Q: What surface of the target does this minibinder cover?

A: The target is a bacterial polymerase nucleotidyl transferase domain-containing protein. The binder lies across strands and neighboring loops and helices, where hydrophobic side chains are flanked by aspartates and arginines. All structures and binding effects here are computed rather than measured, however believable they seem.

Q: The target sequence is: MGIDEKLREEIIQRVTSVSRPDRIILFGSAATGGMTRDSDIDLLIIKTKLANPREERRQIRESLRSLGYPFDILLMTMEHFEESKNVIGGIAYPASKYGRVIYEAA

The starting binder is: NHQRRILQQAAAGLKAAAALMEDEIGLQEEVEFYLRKLKRYIKRKNYKKAKKQLKDAMAVMKKSKNKRVKKILKKLKKL

How does the candidate with p.Gly26Asn fare?

A: Predicted affinity rises sharply. In the binder's second helix, its main contact surface, Gly26 only grazes the target's His80. Asn26 rests against that histidine and hydrogen bonds to both the backbone and side chain of target Thr77, which probably anchors this part of the helix. Binder Ile25, Glu30 and Glu32 also gain contacts. This candidate becomes the parent sequence.

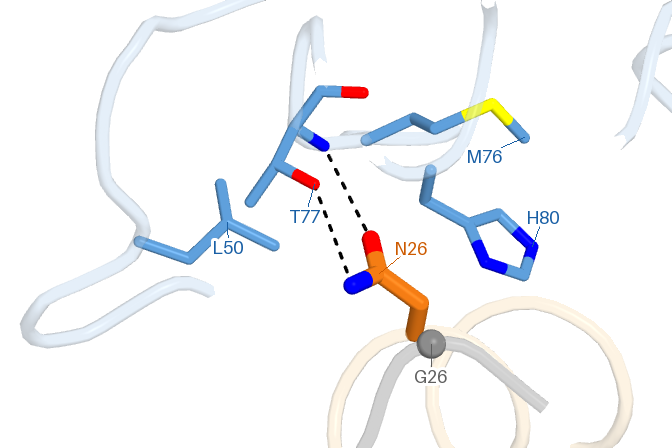
The p.Gly26Asn change, with the old residue gray, the new one orange, and target Leu50, Met76, Thr77 and His80 blue. Only one of the repeated predictions is pictured each time, with dashes for its possible hydrogen bonds; the text counts only contacts that most of the models share.

Q: What about p.Asn26Glu at the same position?

A: It ranks lower than the parent sequence, so Asn26 stays. Glutamate still meets the target's His80 and bonds to the Thr77 side chain, but the backbone bond disappears. Its extra length, or its lack of an amide hydrogen to donate, may be responsible.

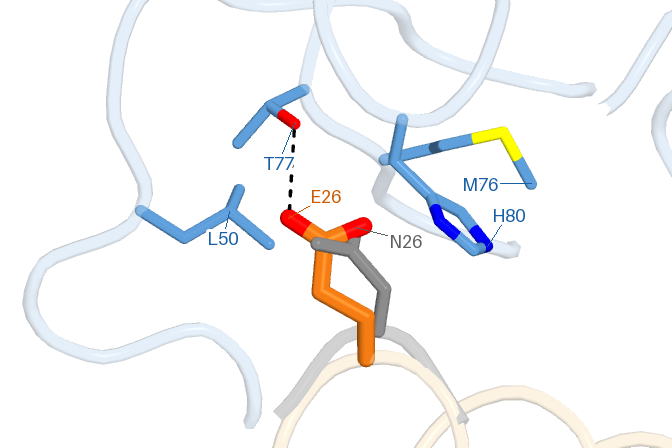
The p.Asn26Glu change beside target Thr77 and His80.

Q: Farther along that helix, what does p.Arg36Lys do?

A: The predicted effect is negative. Binder Arg36 lies against target Arg57, despite their like charges, and hydrogen bonds to the backbone of target Ile73. Lysine gives up both contacts and sits by another positive target residue, Arg61. Charge alone apparently cannot replace arginine's reach and hydrogen bonding.

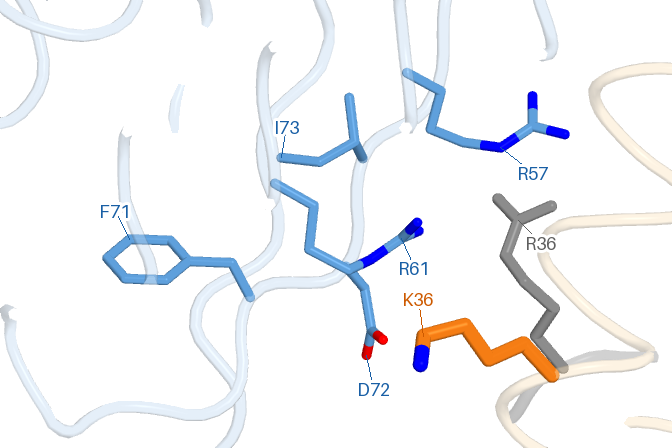
The p.Arg36Lys change with target Arg57, Arg61 and Ile73.

Q: How does p.Glu29Thr compare?

A: It ranks about level and is not adopted. Threonine keeps the contact with target Pro53 and adds a hydrogen bond to the target's Leu75 backbone, while the salt bridges from binder Glu29 and Glu32 to target Arg57 vanish. The gain and losses may cancel.

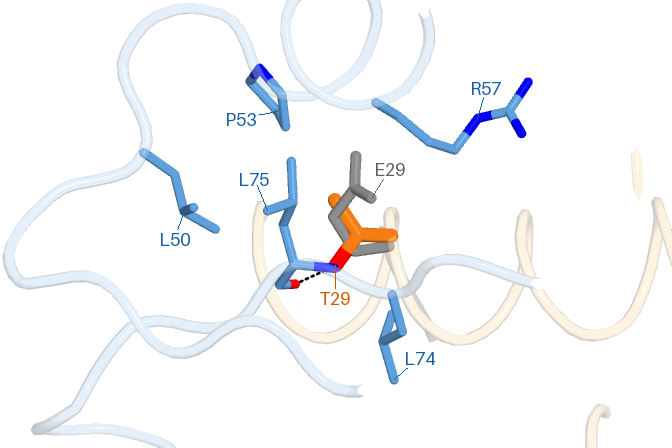
The p.Glu29Thr change near target Pro53, Arg57 and Leu75.

Q: And p.Arg40Lys?

A: This candidate comes out ahead in the prediction and becomes the parent sequence. Binder Arg40 forms salt bridges with target Asp40 and Asp72, but also lies close to the target's positive Arg61. Lysine keeps only the Asp40 bridge and avoids Arg61. Reduced repulsion plausibly outweighs the lost pairing.

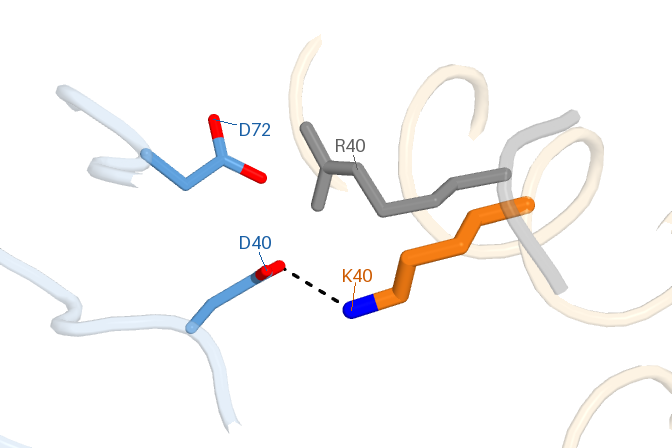
The p.Arg40Lys change with target Asp40 and Asp72.

Q: What happens with p.Glu30Ser?

A: Predicted affinity falls steeply. Binder Glu30 fits against the target's Leu74 and Met76 and hydrogen bonds to its His80 and the backbone of its Ile91. Serine merely brushes Leu74, and seems too short to reach the polar partners.

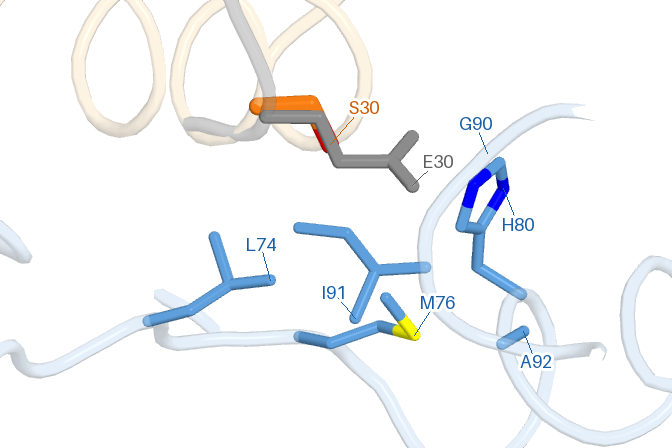
The p.Glu30Ser change among target Leu74, Met76, His80 and Ile91.

Q: Where does p.Arg36Asn rank?

A: Lower than the parent sequence, in which Arg36 now also forms a salt bridge with target Asp72. Asparagine loses that bridge and the bond to target Ile73, and scarcely reaches the target's arginines. Binder Glu30 also loses its hold on target Met76 and Ile91, so the cost may extend along the helix.

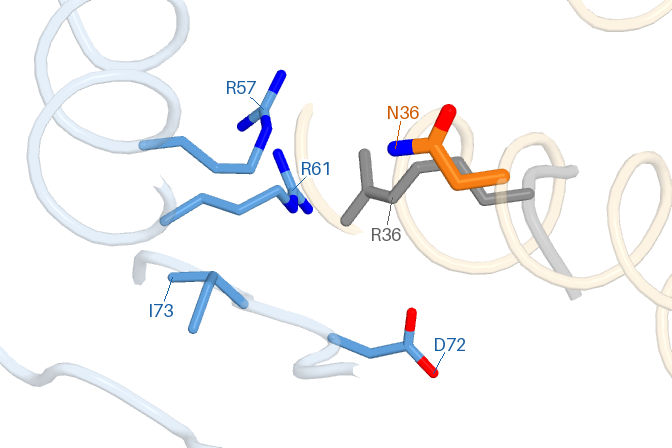
The p.Arg36Asn change with target Arg57, Arg61, Asp72 and Ile73.

Q: What is the effect of p.Phe33Tyr?

A: Predicted affinity is essentially unchanged, and Phe33 stays. Either ring nestles among the target's Phe27, Asp72, Leu74 and Ile91. The tyrosine hydroxyl adds a hydrogen bond to target Asp42, which perhaps only repays the cost of taking those polar groups out of water.

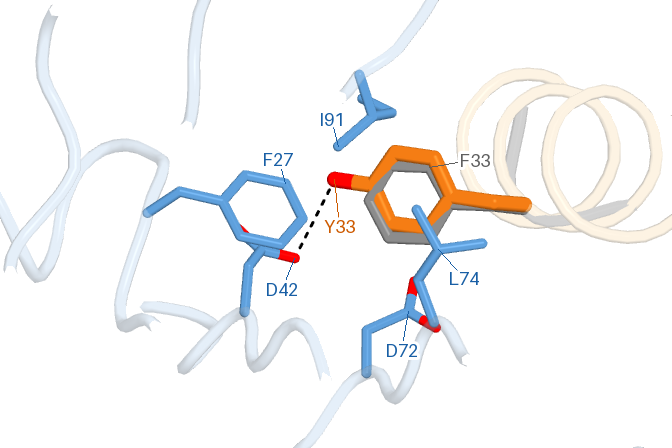
The p.Phe33Tyr change amid target Phe27, Asp42, Leu74 and Ile91.

Q: How about p.Glu29Asp?

A: It is predicted to destabilize the complex severely. Aspartate keeps the salt bridge to target Arg57 but leaves target Pro53, instead touching the target's Leu74 and bonding to its Leu75 backbone. Losing the proline contact while holding a charge close to the strand could be costly, though the contacts do not fully explain so large a drop.

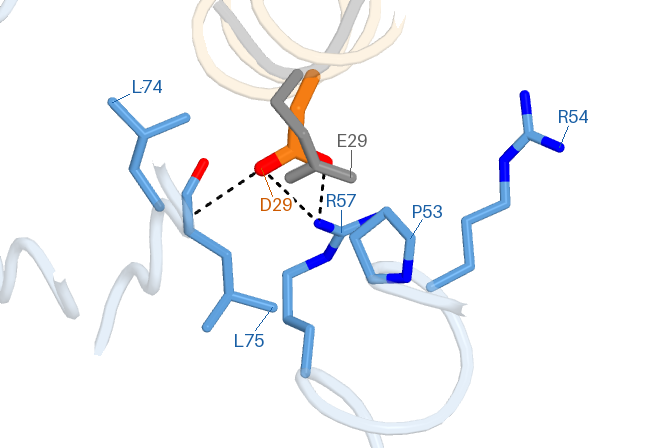
The p.Glu29Asp change near target Pro53, Arg57, Leu74 and Leu75.

Q: What does p.Arg36Ile give?

A: It comes out behind in the prediction. Isoleucine makes only glancing contact with target Arg57 and Asp72, and its side chain can supply neither the salt bridge nor the bond to target Ile73. Binder Glu30 also loses its bond to target His80. Lysine, asparagine and isoleucine all miss the Ile73 backbone, suggesting that this bond matters.

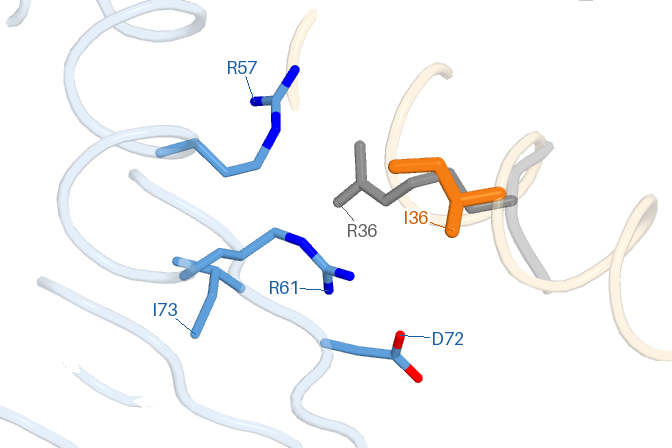
The p.Arg36Ile change beside target Arg57, Asp72 and Ile73.

Q: And p.Ile25Glu, earlier in the helix?

A: Predicted affinity falls. Binder Ile25 leans on the target's Leu50 and Pro53, whereas glutamate hardly meets Leu50, and the bridge from binder Glu32 to target Arg57 is lost too. A carboxylate is probably a poor match for this nonpolar patch.

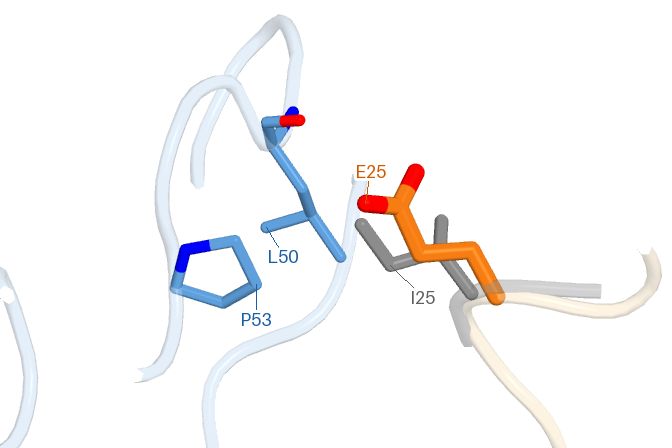
The p.Ile25Glu change with target Leu50 and Pro53.

Q: How does p.Glu30Leu fare?

A: It ranks far lower. Leucine contacts target Leu74 and Ile91 but cannot make glutamate's hydrogen bonds. Elsewhere, binder Tyr34 parts from target Ile91, and Lys63, in the binder's third helix, loses its bond to the target's Gly89 backbone. Taken with serine, this suggests that position 30 needs both reach and a hydrogen bond acceptor.

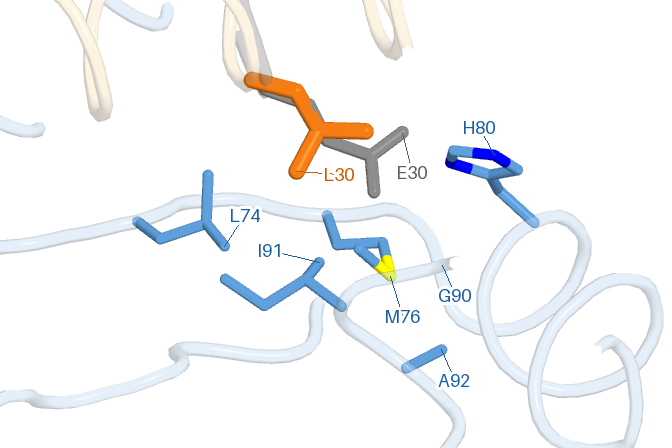
The p.Glu30Leu change among target Leu74, Met76, His80 and Ile91.

Q: What follows from p.Tyr34Arg?

A: The predicted effect is neutral, so the parent sequence keeps Tyr34. Arginine lies against target Ile91 as tyrosine does, and its long side chain may simply stand in for the ring.

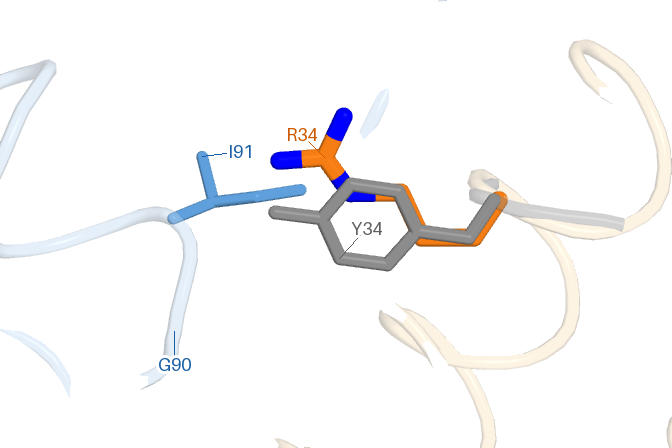
The p.Tyr34Arg change next to target Gly90 and Ile91.

Q: What about p.Asn26Gln?

A: That candidate comes out behind in the prediction. Glutamine bonds to the target backbone at Leu75 and Thr77 and touches Met76 and His80, but misses the bond to the Thr77 side chain. Binder Glu29 shifts from target Pro53 to the strand, and binder Glu30 loses contacts with target Met76 and Ile91. The longer amide seems to fit at its neighbors' expense.

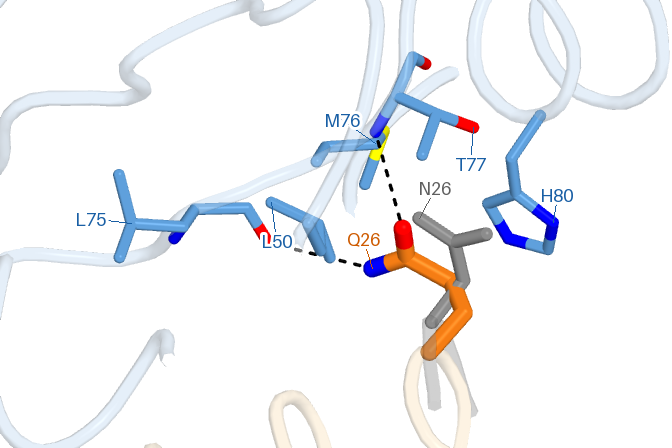
The p.Asn26Gln change with target Leu75, Met76, Thr77 and His80.

Q: And p.Glu29Leu?

A: It is predicted to stabilize the complex and joins the parent sequence. Leucine gives up the salt bridge to target Arg57 and settles against target Pro53 and Leu75. Binder Glu32 also leaves Arg57, while binder Gln28 gains a hydrogen bond to target Arg54. Given the threonine and aspartate results, nonpolar contact around Pro53 appears more useful here than charge pairing.

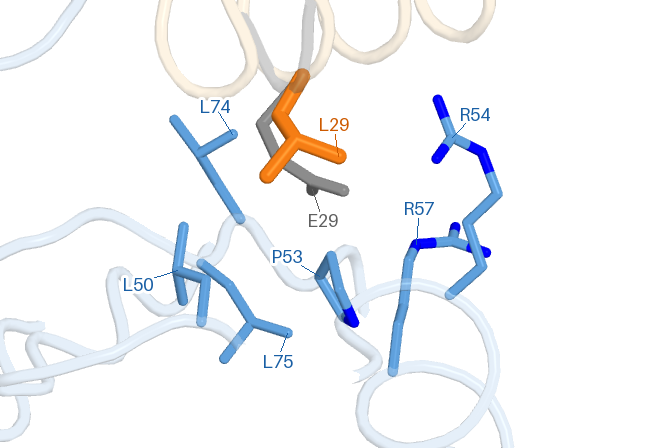
The p.Glu29Leu change near target Pro53, Arg54, Arg57 and Leu75.

Q: With Leu29 in place, how does p.Phe33Tyr compare?

A: Again the prediction is about even, and Phe33 remains. Tyrosine preserves the ring's contacts and both touches and hydrogen bonds to target Asp42, with no evident net benefit.

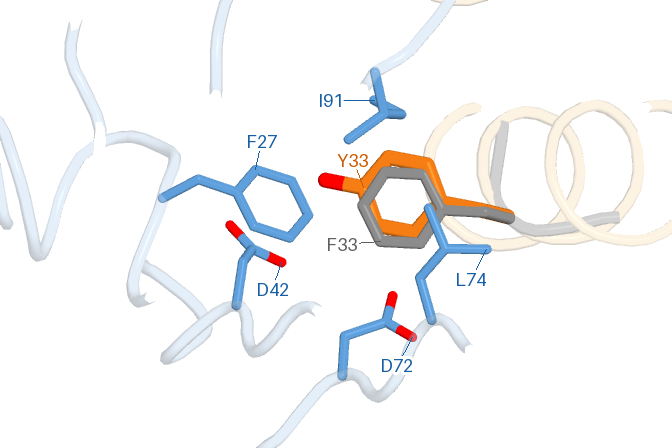
The p.Phe33Tyr change in the Leu29 binder, with target Phe27, Asp42 and Asp72.

Q: What does p.Phe33Val do?

A: Its predicted effect is negative. Valine still touches target Leu74 and Ile91 but falls short of Phe27 and Asp72, and binder Lys37 no longer rests against that aspartate. The site seems to need an aromatic ring's bulk to fill it.

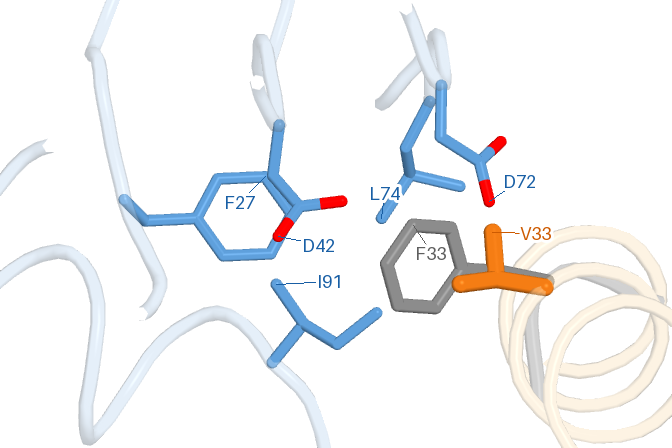
The p.Phe33Val change amid target Phe27, Asp72, Leu74 and Ile91.

Q: How does p.Leu29Phe rank?

A: About the same as the parent sequence, which keeps Leu29. Phenylalanine holds on to target Pro53 and trades the target's Leu75 for Leu50 and Arg54. Binder Phe33 and Tyr34 gain contacts while Ile25 and Glu30 lose some, so the larger ring may just redistribute the packing.

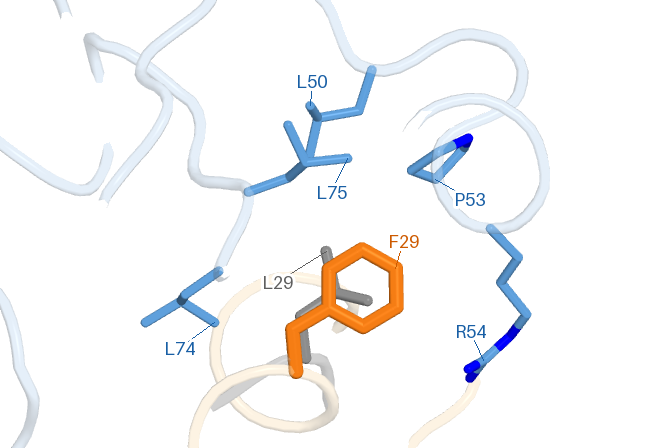
The p.Leu29Phe change with target Leu50, Pro53, Arg54 and Leu75.

Q: Which design is best overall?

A: The one carrying p.Gly26Asn + p.Glu29Leu + p.Arg40Lys. It ranks far higher than the starting binder, and its interface is predicted with confidence.

Its sequence is: NHQRRILQQAAAGLKAAAALMEDEINLQLEVEFYLRKLKKYIKRKNYKKAKKQLKDAMAVMKKSKNKRVKKILKKLKKL

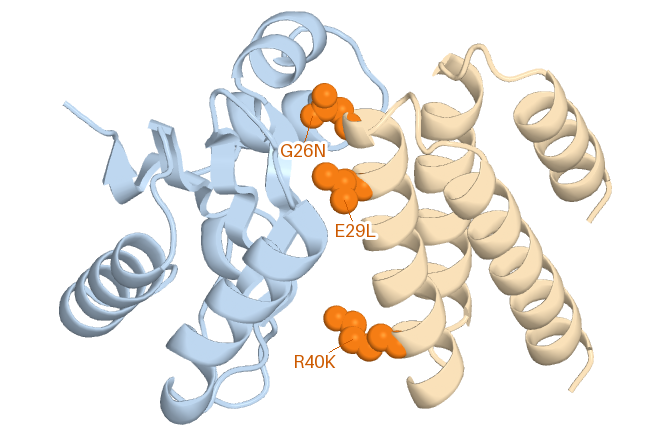
The whole final complex, with the target pale blue, the binder pale orange, and binder Asn26, Leu29 and Lys40 as orange spheres.

Q: What does this target want from a binder?

A: The predictions favor a helix with well-placed hydrogen bonds around a nonpolar center. Binder Asn26 pairs with target Thr77, Glu30 with target His80 and the Ile91 backbone, and Arg36 with target Asp72 and the Ile73 backbone. They also favor an aromatic ring at binder position 33 and hydrophobic side chains at 25 and 29, against target Pro53. Binder Lys37 and Lys40 meet the target's aspartates, with lysine preferred over arginine at 40, while position 34 accepts tyrosine or arginine.

On the binder, the predictions argue against replacing Glu30 with a short or nonpolar residue, putting aspartate at 29 or glutamate at 25, lengthening Asn26, and shrinking Phe33 or Arg36. An added hydrogen bond does not by itself raise predicted affinity, especially when neighboring contacts are lost to make room for it.